# Shaping a minibinder for arsenite methyltransferase

The binder covers a largely helical surface of arsenite methyltransferase, where an N-terminal stretch of acidic and hydrophobic residues lies beside helices and loops from later in the chain. The minibinder has 64 residues and meets this surface with two helices. All structures and outcomes here are computed predictions, not measurements.

Target sequence: MVENIDDLDDFLVDNQSIILQSIAEDLRACLPLEAMAPSETMAVQKTSQKSLPTVHVDAFLYDEETVDSLCEVGKMSRNYCLDCASHRTAPLEFISHSFSILELQFLFQTVLPDLTGKQVIDVGSRLGAVLYGGYLYSAAAQLVGIEISSEFVKLQTMTVEKYGFSDRIQVIHADIRSQAALVQNADVLIMNNVFEYFMEPSDQMQAWQFISHNFRKKGALLVTVPSIQEAHAVLQENVSLEMLPLCQWIEEVPLDYTVYIKNDTDADSLKQIHLYRVL

Starting binder, the first lead: RKLSKRIKEDLKQLREAFKEALKKRKQMGDDANDEDGEEFPAELKQLIQALQEIAREYRAARKQ

Structure prediction before any mutation:
């Protein structure tokens, strides 16, 4: 039994997680659901057809313990049926546009290699979870968020300034399709549900064409949620996909999702994360 | 690993400093005048930089 090494990792992770929880608390105070950008309306429509109110929660903003606490004091509800006065309701649906803290730990400490001297780009950085997670959990030299929503750029900028992250984090208000040099030079590109919920199919195709044409540095890493095959299959139902065959661009790198087997349900959520290497 | 024990002690001290700083932030938020909030973020930044130095030292030691 290694006497203190696992214990030391836990202390380091605990300290880093406290900072991420503080950031999530700040963002919760600034981001009521009614203040979300119009792009969130399309995401909600794609995932909900219920006539009853549904609360959609971000997995970085609200972990299960936080949701439980808010439900106990009556500020949030997992169970709702307001019209029939029944407490037997559908479970609260979680629509996560951000990685949870657990997923950020998995991503930066297990999925990705040592990032010393490397540049990480998060496409559609939104609340900035990947940027803050990468800052704390990795040695990445630069973490760049590219976000088209001015409201999310303001939130990320405020957080970066408040927590003193500007030495390694940069937030760019832009459409990814205007950022060819950044994409061409990236060592890691992260795409977490970036197009499917927020763009029309023709724009999604153009964005995938842009990524496949510009993200070509041999050995660079691409992280996606969901798999590229799944994202492209859904997109092909609506448009003719005109891009480089995947086998001429990237290869999938198998991941070991059993690293976090403490709960089998956690392993299921991690399986949505896919890693690829540019050929 | 005498270095590992020093790092562990430093992390314990830093954890207590974070808890104290976050407690002060919550108390100030309850009394919500903005005049004191700006000093609070500067303390938080210093604690974060100290944590990053420890993390860098730990990563270097682990590779050995």
């Amino acid at each position: 039994m290694v006497e203190n090494i696992d214990d030391l990792d836990d202390f380091l992770v605990d300290n880093q997680s406290i900072i991420l929880q503080s950031i999530a608390e700040d963002l919760r105070a600034c981001l009521p659901l009614e203040a979300m950008a119009p792009s969130e309306t399309m995401a909600v429509q794609k995932t909900s057809q219920k006539s009853l109110p549904t609360v959609h929660v971000d997995a970085f903003l609200y972990d299960e313990e936080t949701v439980d606490s808010l439900c106990e004091v009556g500020k949030m509800s997992r169970n709702y049926c307001l019209d029939c006065a029944s407490h037997r309701t559908a479970p609260l649906e979680f629509i996560s546009h951000s990685f949870s803290i657990l997923e950020l730990q998995f991503l930066f400490q297990t999925v990705l290699p040592d990032l010393t001297g490397k540049q990480v780009i998060d496409v559609g950085s939104r609340l900035g979870a990947v940027l803050y997670g990468g800052y704390l959990y990795s040695a990445a030299a630069q973490l760049v968020g590219i976000e088209i929503s001015s409201e999310f750029v303001k939130l990320q900028t405020m957080t970066v300034e408040k927590y003193g992250f500007s030495d390694r984090i940069q937030v760019i208000h832009a459409d990814i399709r205007s950022q060819a040099a950044l994409v061409q030079n990236a060592d890691v590109l992260i795409m977490n549900n970036v197009f499917e919920y927020f763009m029309e199919p023709s724009d999604q195709m153009q964005a995938w064409q842009f990524i496949s044409h510009n993200f070509r540095k041999k050995g660079a890493l691409l992280v996606t949620v969901p798999s590229i095959q799944e994202a492209h299959a859904v997109l092909q139902e609506n448009v003719s996909l005109e891009m480089l065959p995947l086998c001429q661009w990237i290869e999938e790198v198998p991941l070991d999702y059993t690293v976090y087997i403490k709960n089998d349900t956690d392993a299921d959520s991690l399986k949505q994360i896919h890693l690829y290497r540019v050929l | 690993r005498k270095l590992s024990k020093r790092i562990k002690e430093d992390l314990k001290q830093l954890r207590e400093a974070f808890k104290e700083a976050l407690k002060k932030r919550k108390q100030m938020g309850d009394d919500a005048n903005d005049e004191d909030g700006e000093e609070f973020p500067a303390e938080l930044k210093q604690l974060i930089q100290a944590l990053q130095e420890i993390a860098r030292e730990y990563r270097a030691a682990r590779k050995q």

Mutations always refer to the binder.

## Round 1

Would Leu11Ile, Lys12Glu and Ala55Gly be a predicted gain or loss for binding? A large loss, with no reliable placement of the binder. In the lead, these positions cover the target's Phe11 and Leu12. Glycine may loosen the second helix and glutamate brings negative charge toward an acidic surface, but neither effect is isolated.

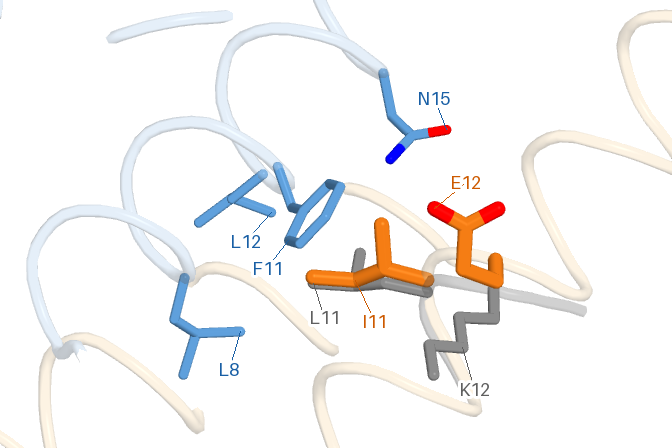
Leu11Ile and Lys12Glu with target Leu8, Phe11, Leu12 and Asn15; old side chains are gray, new ones orange and target residues blue. Each close-up shows one of several predicted models, with close polar atoms joined by dashes; the description keeps to bonds found in a majority of the models.

## Round 2

Do Lys45Glu and Leu51Met make the binder stickier in the model? No, far less sticky, and its position becomes uncertain. The lead's Lys45 hydrogen-bonds to the backbone of target Glu161 and lies along Lys162 to Gly164, while its Leu51 rests against target Asn15 and Gln16. Glutamate cannot donate that hydrogen bond, though methionine may also fit poorly.

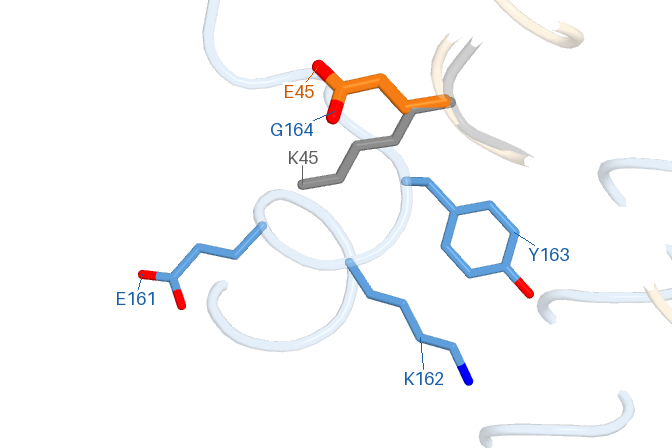
Lys45Glu with target Glu161, Lys162, Tyr163 and Gly164.

## Round 3

Is the Ile7Ala, Ile48Ala version expected to bind better than the current lead? No, it is much poorer, with no dependable docking. Binder Ile7 meets target Leu8, and binder Ile48 nestles among target Ile19, Tyr163 and Phe165. Shortening both probably strips hydrophobic contact from separate parts of the interface.

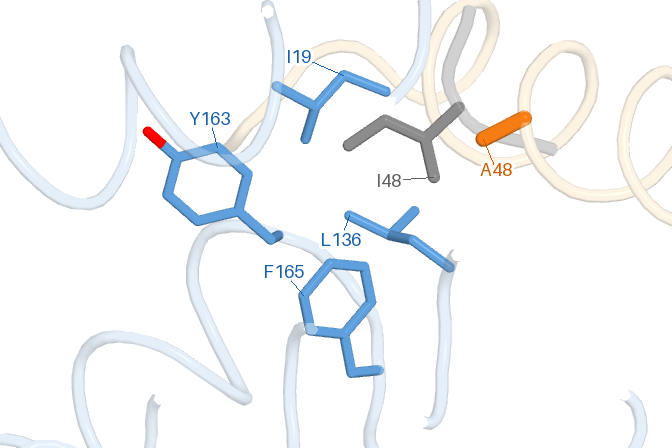
Ile48Ala with target Ile19, Leu136, Tyr163 and Phe165.

## Round 4

Is the Arg15Lys, Leu44Met, Arg62Lys variant predicted to enhance affinity, reduce it or leave it alone? It enhances affinity and becomes the current lead. Binder Lys15 keeps the salt bridge to target Asp14 and the backbone hydrogen bond to Asn15, and adds contact with Ile18. Met44 still meets target Tyr163, and Lys62 still pairs with target Asp9. Contact with target Lys162 passes from binder Lys45 to Phe40. Preserved chemistry with a slightly different fit may explain the shared gain.

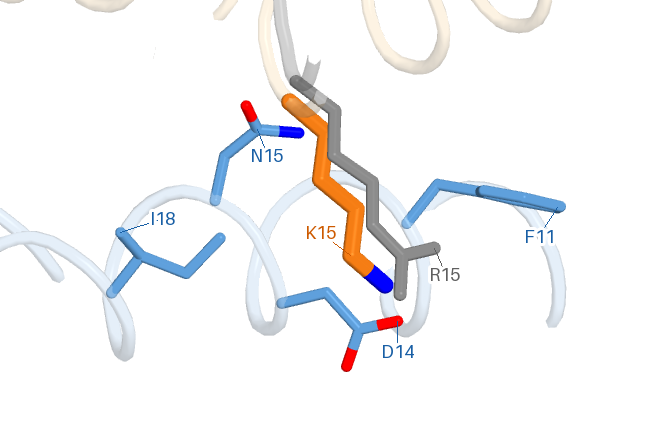
Arg15Lys with target Phe11, Asp14, Asn15 and Ile18.

## Round 5

Would Leu22Asp, Phe40His and Ile48Leu help or hurt predicted binding? They hurt greatly, leaving the complex uncertain. In the lead, Leu22 grazes target Ile18 and Ser22, Phe40 leans on target Lys162, and Ile48 fills the hydrophobic patch around target Tyr163. Isoleucine's branching may matter there, but two nonpolar side chains turn polar at the same time.

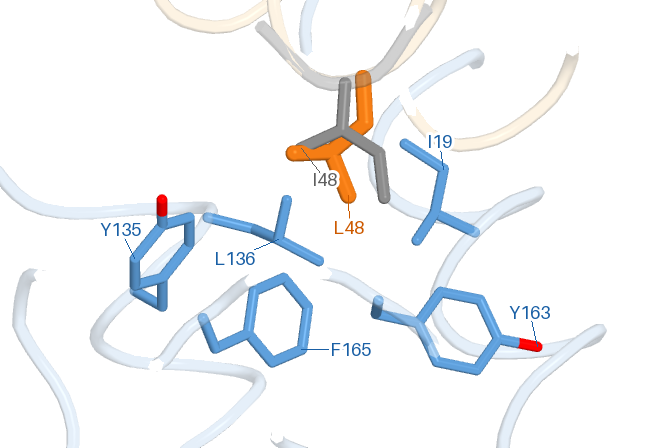
Ile48Leu with target Ile19, Tyr135, Leu136, Tyr163 and Phe165.

## Round 6

Should Leu51Ser with Ala55Leu give a stickier binder? No, the prediction is far less sticky. Binder Leu51 spans target Leu12, Asn15 and Gln16, whereas serine only brushes Gln16. Leu55 touches target Leu12 just as alanine does, so its extra bulk apparently fails to replace the lost coverage.

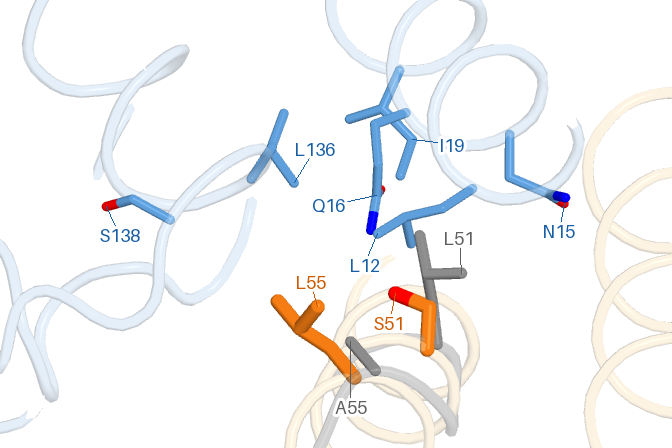
Leu51Ser and Ala55Leu with target Leu12, Asn15, Gln16, Ile19, Leu136 and Ser138.

## Round 7

Do Phe18Ile and Gln52Leu make a better predicted binder than the current lead? No, a poorer one. Binder Phe18 sits against target Asn15 and Ile19, which the shorter isoleucine hardly reaches. Leu52 stays against target Tyr135 but cannot make glutamine's hydrogen bond to its backbone. Either loss could contribute.

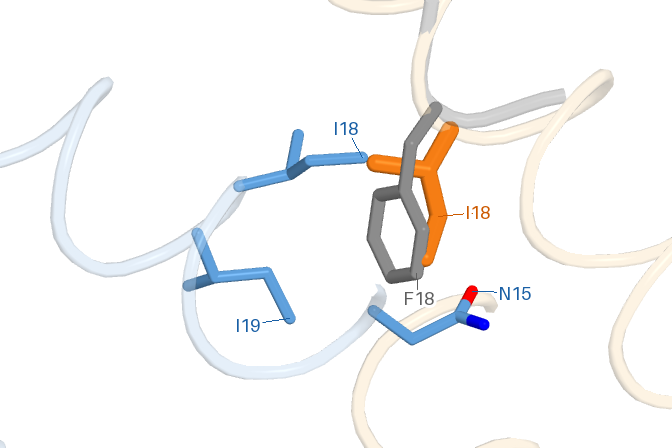
Phe18Ile with target Asn15, Ile18 and Ile19.

## Round 8

How should the predicted effect of Phe18Tyr with Phe40Glu be classified? As affinity-reducing. Neither new side chain keeps a lasting hold on the target, so position 18 leaves Asn15 and Ile19, and position 40 leaves Lys162 despite the opposite charge. Binder Lys8 and Lys12 also lose target Phe11, suggesting that the added polarity shifts the first helix.

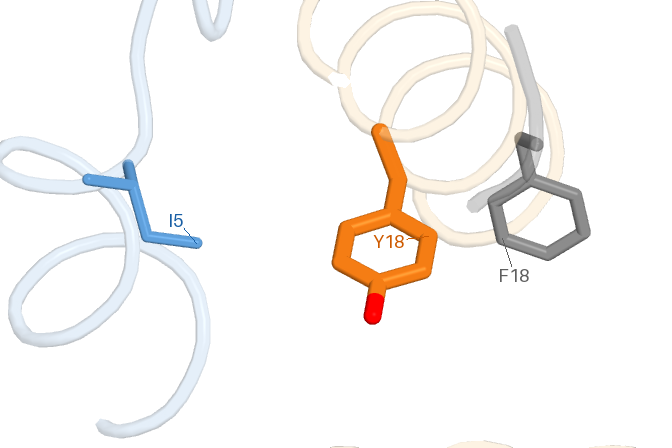
Phe18Tyr with target Ile5, the old binder superimposed on the new pose.

## Round 9

Are Arg25Thr, Phe40Gly and Leu51Ser a gain or a loss for modelled binding? A loss. Threonine gives up arginine's hydrogen bond to target Ser22 and salt bridge to Asp26. Glycine has no side chain to lay against target Lys162, and Ser51 again only skims Gln16. All three shorten the binder's reach, so the cause cannot be narrowed to one.

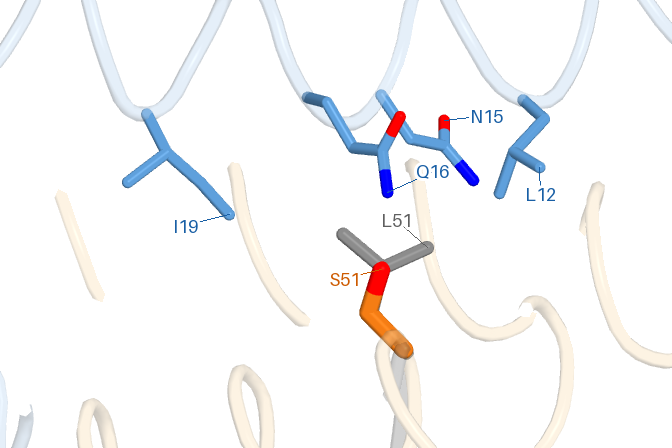
Leu51Ser with target Leu12, Asn15, Gln16 and Ile19.

## Round 10

Do Leu11Met and Arg25Glu make the predicted grip stickier? No, less sticky. Binder Met11 retains target Phe11 and Leu12, but the backbone hydrogen bond to Asn15 disappears. Glu25 forms a salt bridge with target Lys162, yet loses Ser22 and now faces Asp26 with a like charge. This suggests that pairing with the aspartate is worth more than pairing with the lysine.

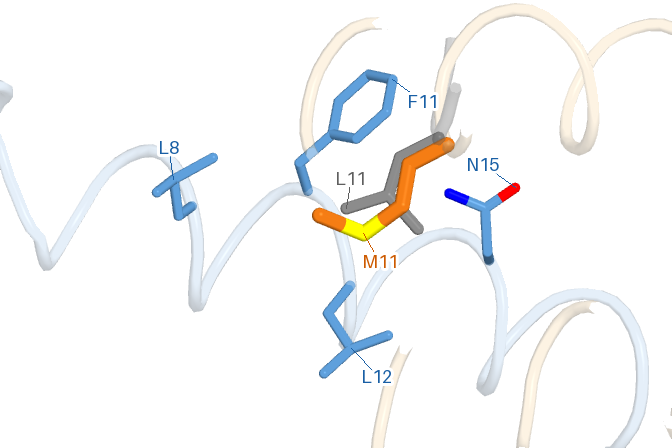
Leu11Met with target Leu8, Phe11, Leu12 and Asn15.

## Round 11

Is the Phe18Met, Lys45His version a better binder in the model? No, it is on par with the current lead, which stays. Binder Met18 keeps target Asn15 and Ile19 and adds Ile18, so a long nonpolar chain seems able to replace the ring. His45 hydrogen-bonds to the backbone of target Lys162 instead of Glu161, losing contact with Tyr163 and Gly164. A gain and a loss could also be cancelling.

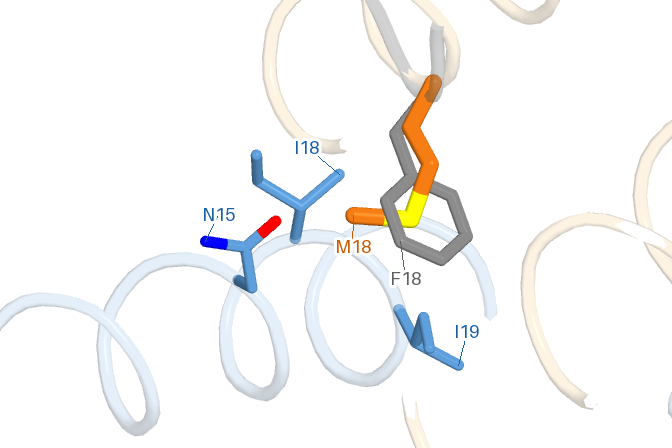
Phe18Met with target Asn15, Ile18 and Ile19.

## Round 12

Does Leu14Asn with Tyr58Asn enhance, reduce or preserve predicted affinity? It reduces affinity. Binder Leu14 only grazes target Asn15, and asparagine loses even that. Asn58 keeps target Leu8, Leu12 and the hydrogen bond to Asp9, but loses tyrosine's contact and backbone hydrogen bond with Ile5. Reach seems to matter at position 58, although Asn14 may also unsettle the binder's own packing.

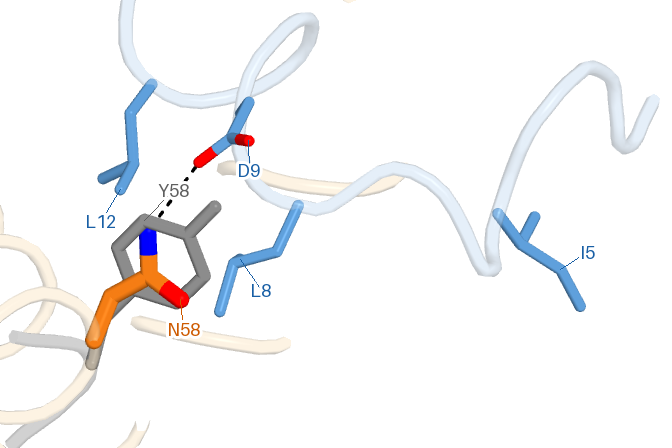
Tyr58Asn with target Ile5, Leu8, Asp9 and Leu12.

## Round 13

Would Lys8Tyr and Tyr58Asn bring a computed gain or loss in binding? A loss. Binder position 8 leaves target Leu8 and Phe11 for Glu3, and binder Lys15 loses its salt bridge to Asp14. Asn58 again falls short of target Ile5. Two losses with different partners strengthen the case for tyrosine at 58 without proving it.

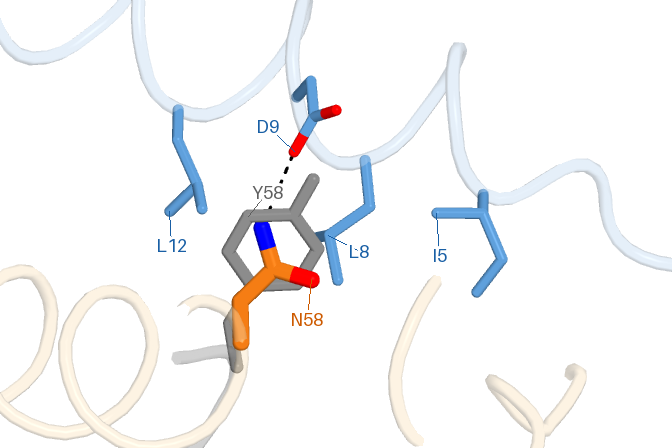
Tyr58Asn with target Ile5, Leu8, Asp9 and Leu12.

## Round 14

Are Leu22Ile and Pro41Ala predicted to make the binder stickier? Yes, stickier, and both carry forward into the new lead. Glancing contacts become firm, with binder Ile22 against target Ser22 and Ala41 against target Lys162. Binder Lys45 also regains Lys162. Removing proline may let the second helix settle closer, though the pair shares the credit.

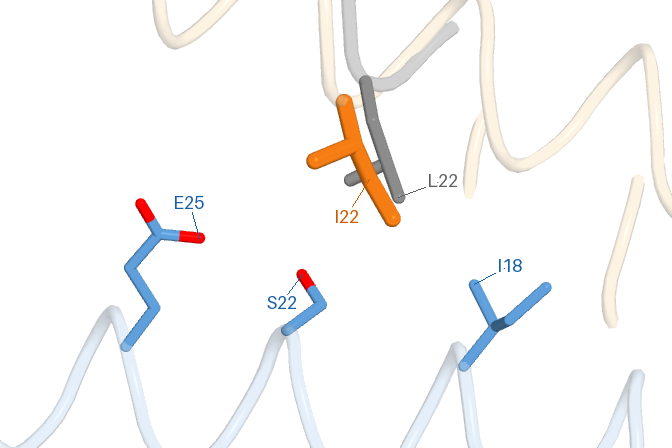
Leu22Ile with target Ile18, Ser22 and Glu25.

## Round 15

Is the Lys45His, Leu51Asn version expected to outdo the current lead? No, it is a poorer binder. His45 leaves the target's Glu161 to Gly164 stretch for Asp167. Asn51 trades leucine's packing against target Asn15 and Gln16 for a hydrogen bond to Asn15, and binder Arg25 loses its bond to target Ser22. Since histidine is tolerated in round 11, Asn51 is the likelier cause, though the lead has changed since then.

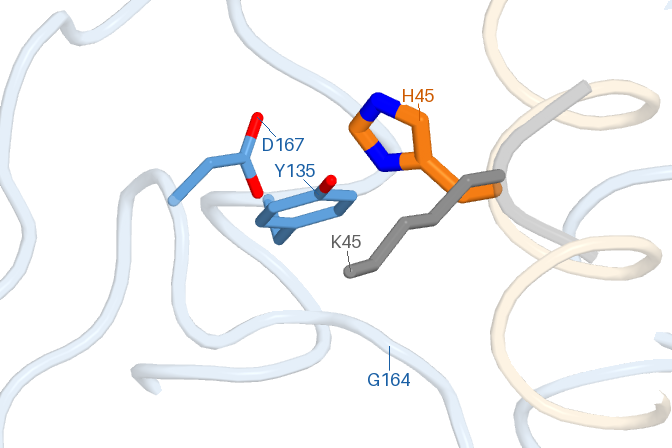
Lys45His with target Tyr135, Gly164 and Asp167, the old binder superimposed on the new pose.

## Round 16

Is the Lys12Arg, Ala17Glu, Lys26Arg variant affinity-enhancing, affinity-reducing or neutral in prediction? Strongly affinity-reducing. Binder Arg12 still meets target Phe11, and position 17 stays clear of the target. Where Lys26 only brushes target Glu25, Arg26 bonds to Ser22, Glu25 and Asp26 and sits near the like-charged Lys162, while binder Arg25 loses those same bonding partners. This exchange does not explain so large a drop.

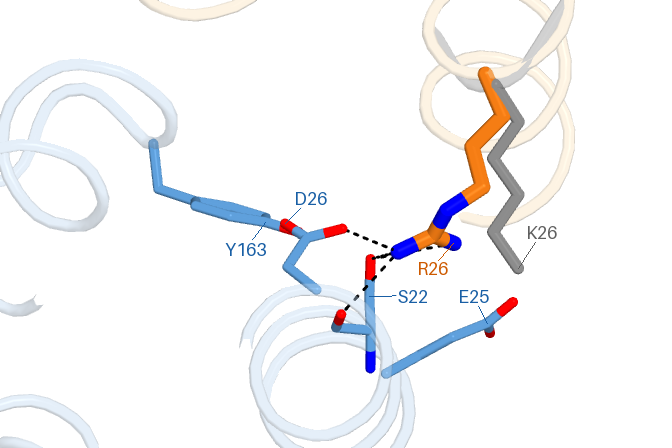
Lys26Arg with target Ser22, Glu25, Asp26 and Tyr163, the old binder superimposed on the new pose.

## What this target wants

The best design is the round 14 lead, carrying Arg15Lys, Leu22Ile, Pro41Ala, Leu44Met and Arg62Lys. It is predicted to bind far better than the start, with a confidently modelled interface.

Final binder: RKLSKRIKEDLKQLKEAFKEAIKKRKQMGDDANDEDGEEFAAEMKQLIQALQEIAREYRAAKKQ

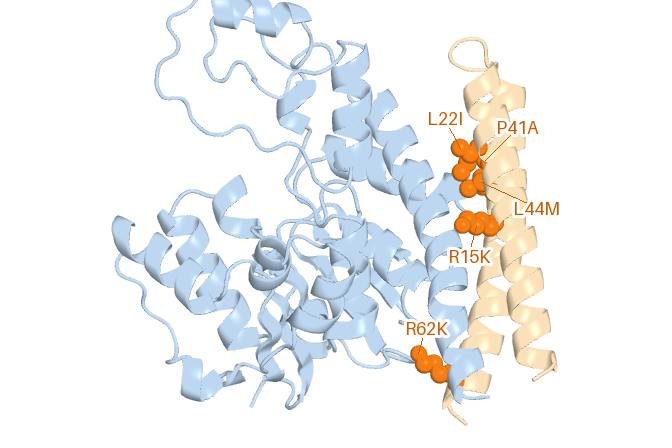
The final complex, with the target pale blue, the binder pale orange and side chains that differ from the start as orange spheres.

Every round combines mutations, so preferences at single positions are inferences. The predictions favor close nonpolar coverage: binder Ile7 and Leu11 over target Leu8, Phe11 and Leu12, phenylalanine or methionine at 18 over Ile19, and Leu51 along Asn15 and Gln16. Binder Met44 and Ile48 suit the patch around target Tyr163, with Phe40 and Ala41 beside Lys162 and Ile22 against Ser22. Small Ala55 and long Tyr58 complete the cover of the target's N-terminal helix.

Around this core, the predictions favor positive binder side chains facing target acids: Lys15 at Asp14, Arg25 at Glu25 and Asp26, Lys62 at Asp9 and Lys63 at Asp114. Hydrogen-bond donors suit binder position 45 and probably 52.

They disfavor small or polar replacements at 40 and 51, shortening Tyr58 and reversing the charge at 25 or 45. Even conservative swaps at 11, 12, 48 and 51 appear only in losing designs, so matching a side chain's chemistry may not be enough without matching its shape.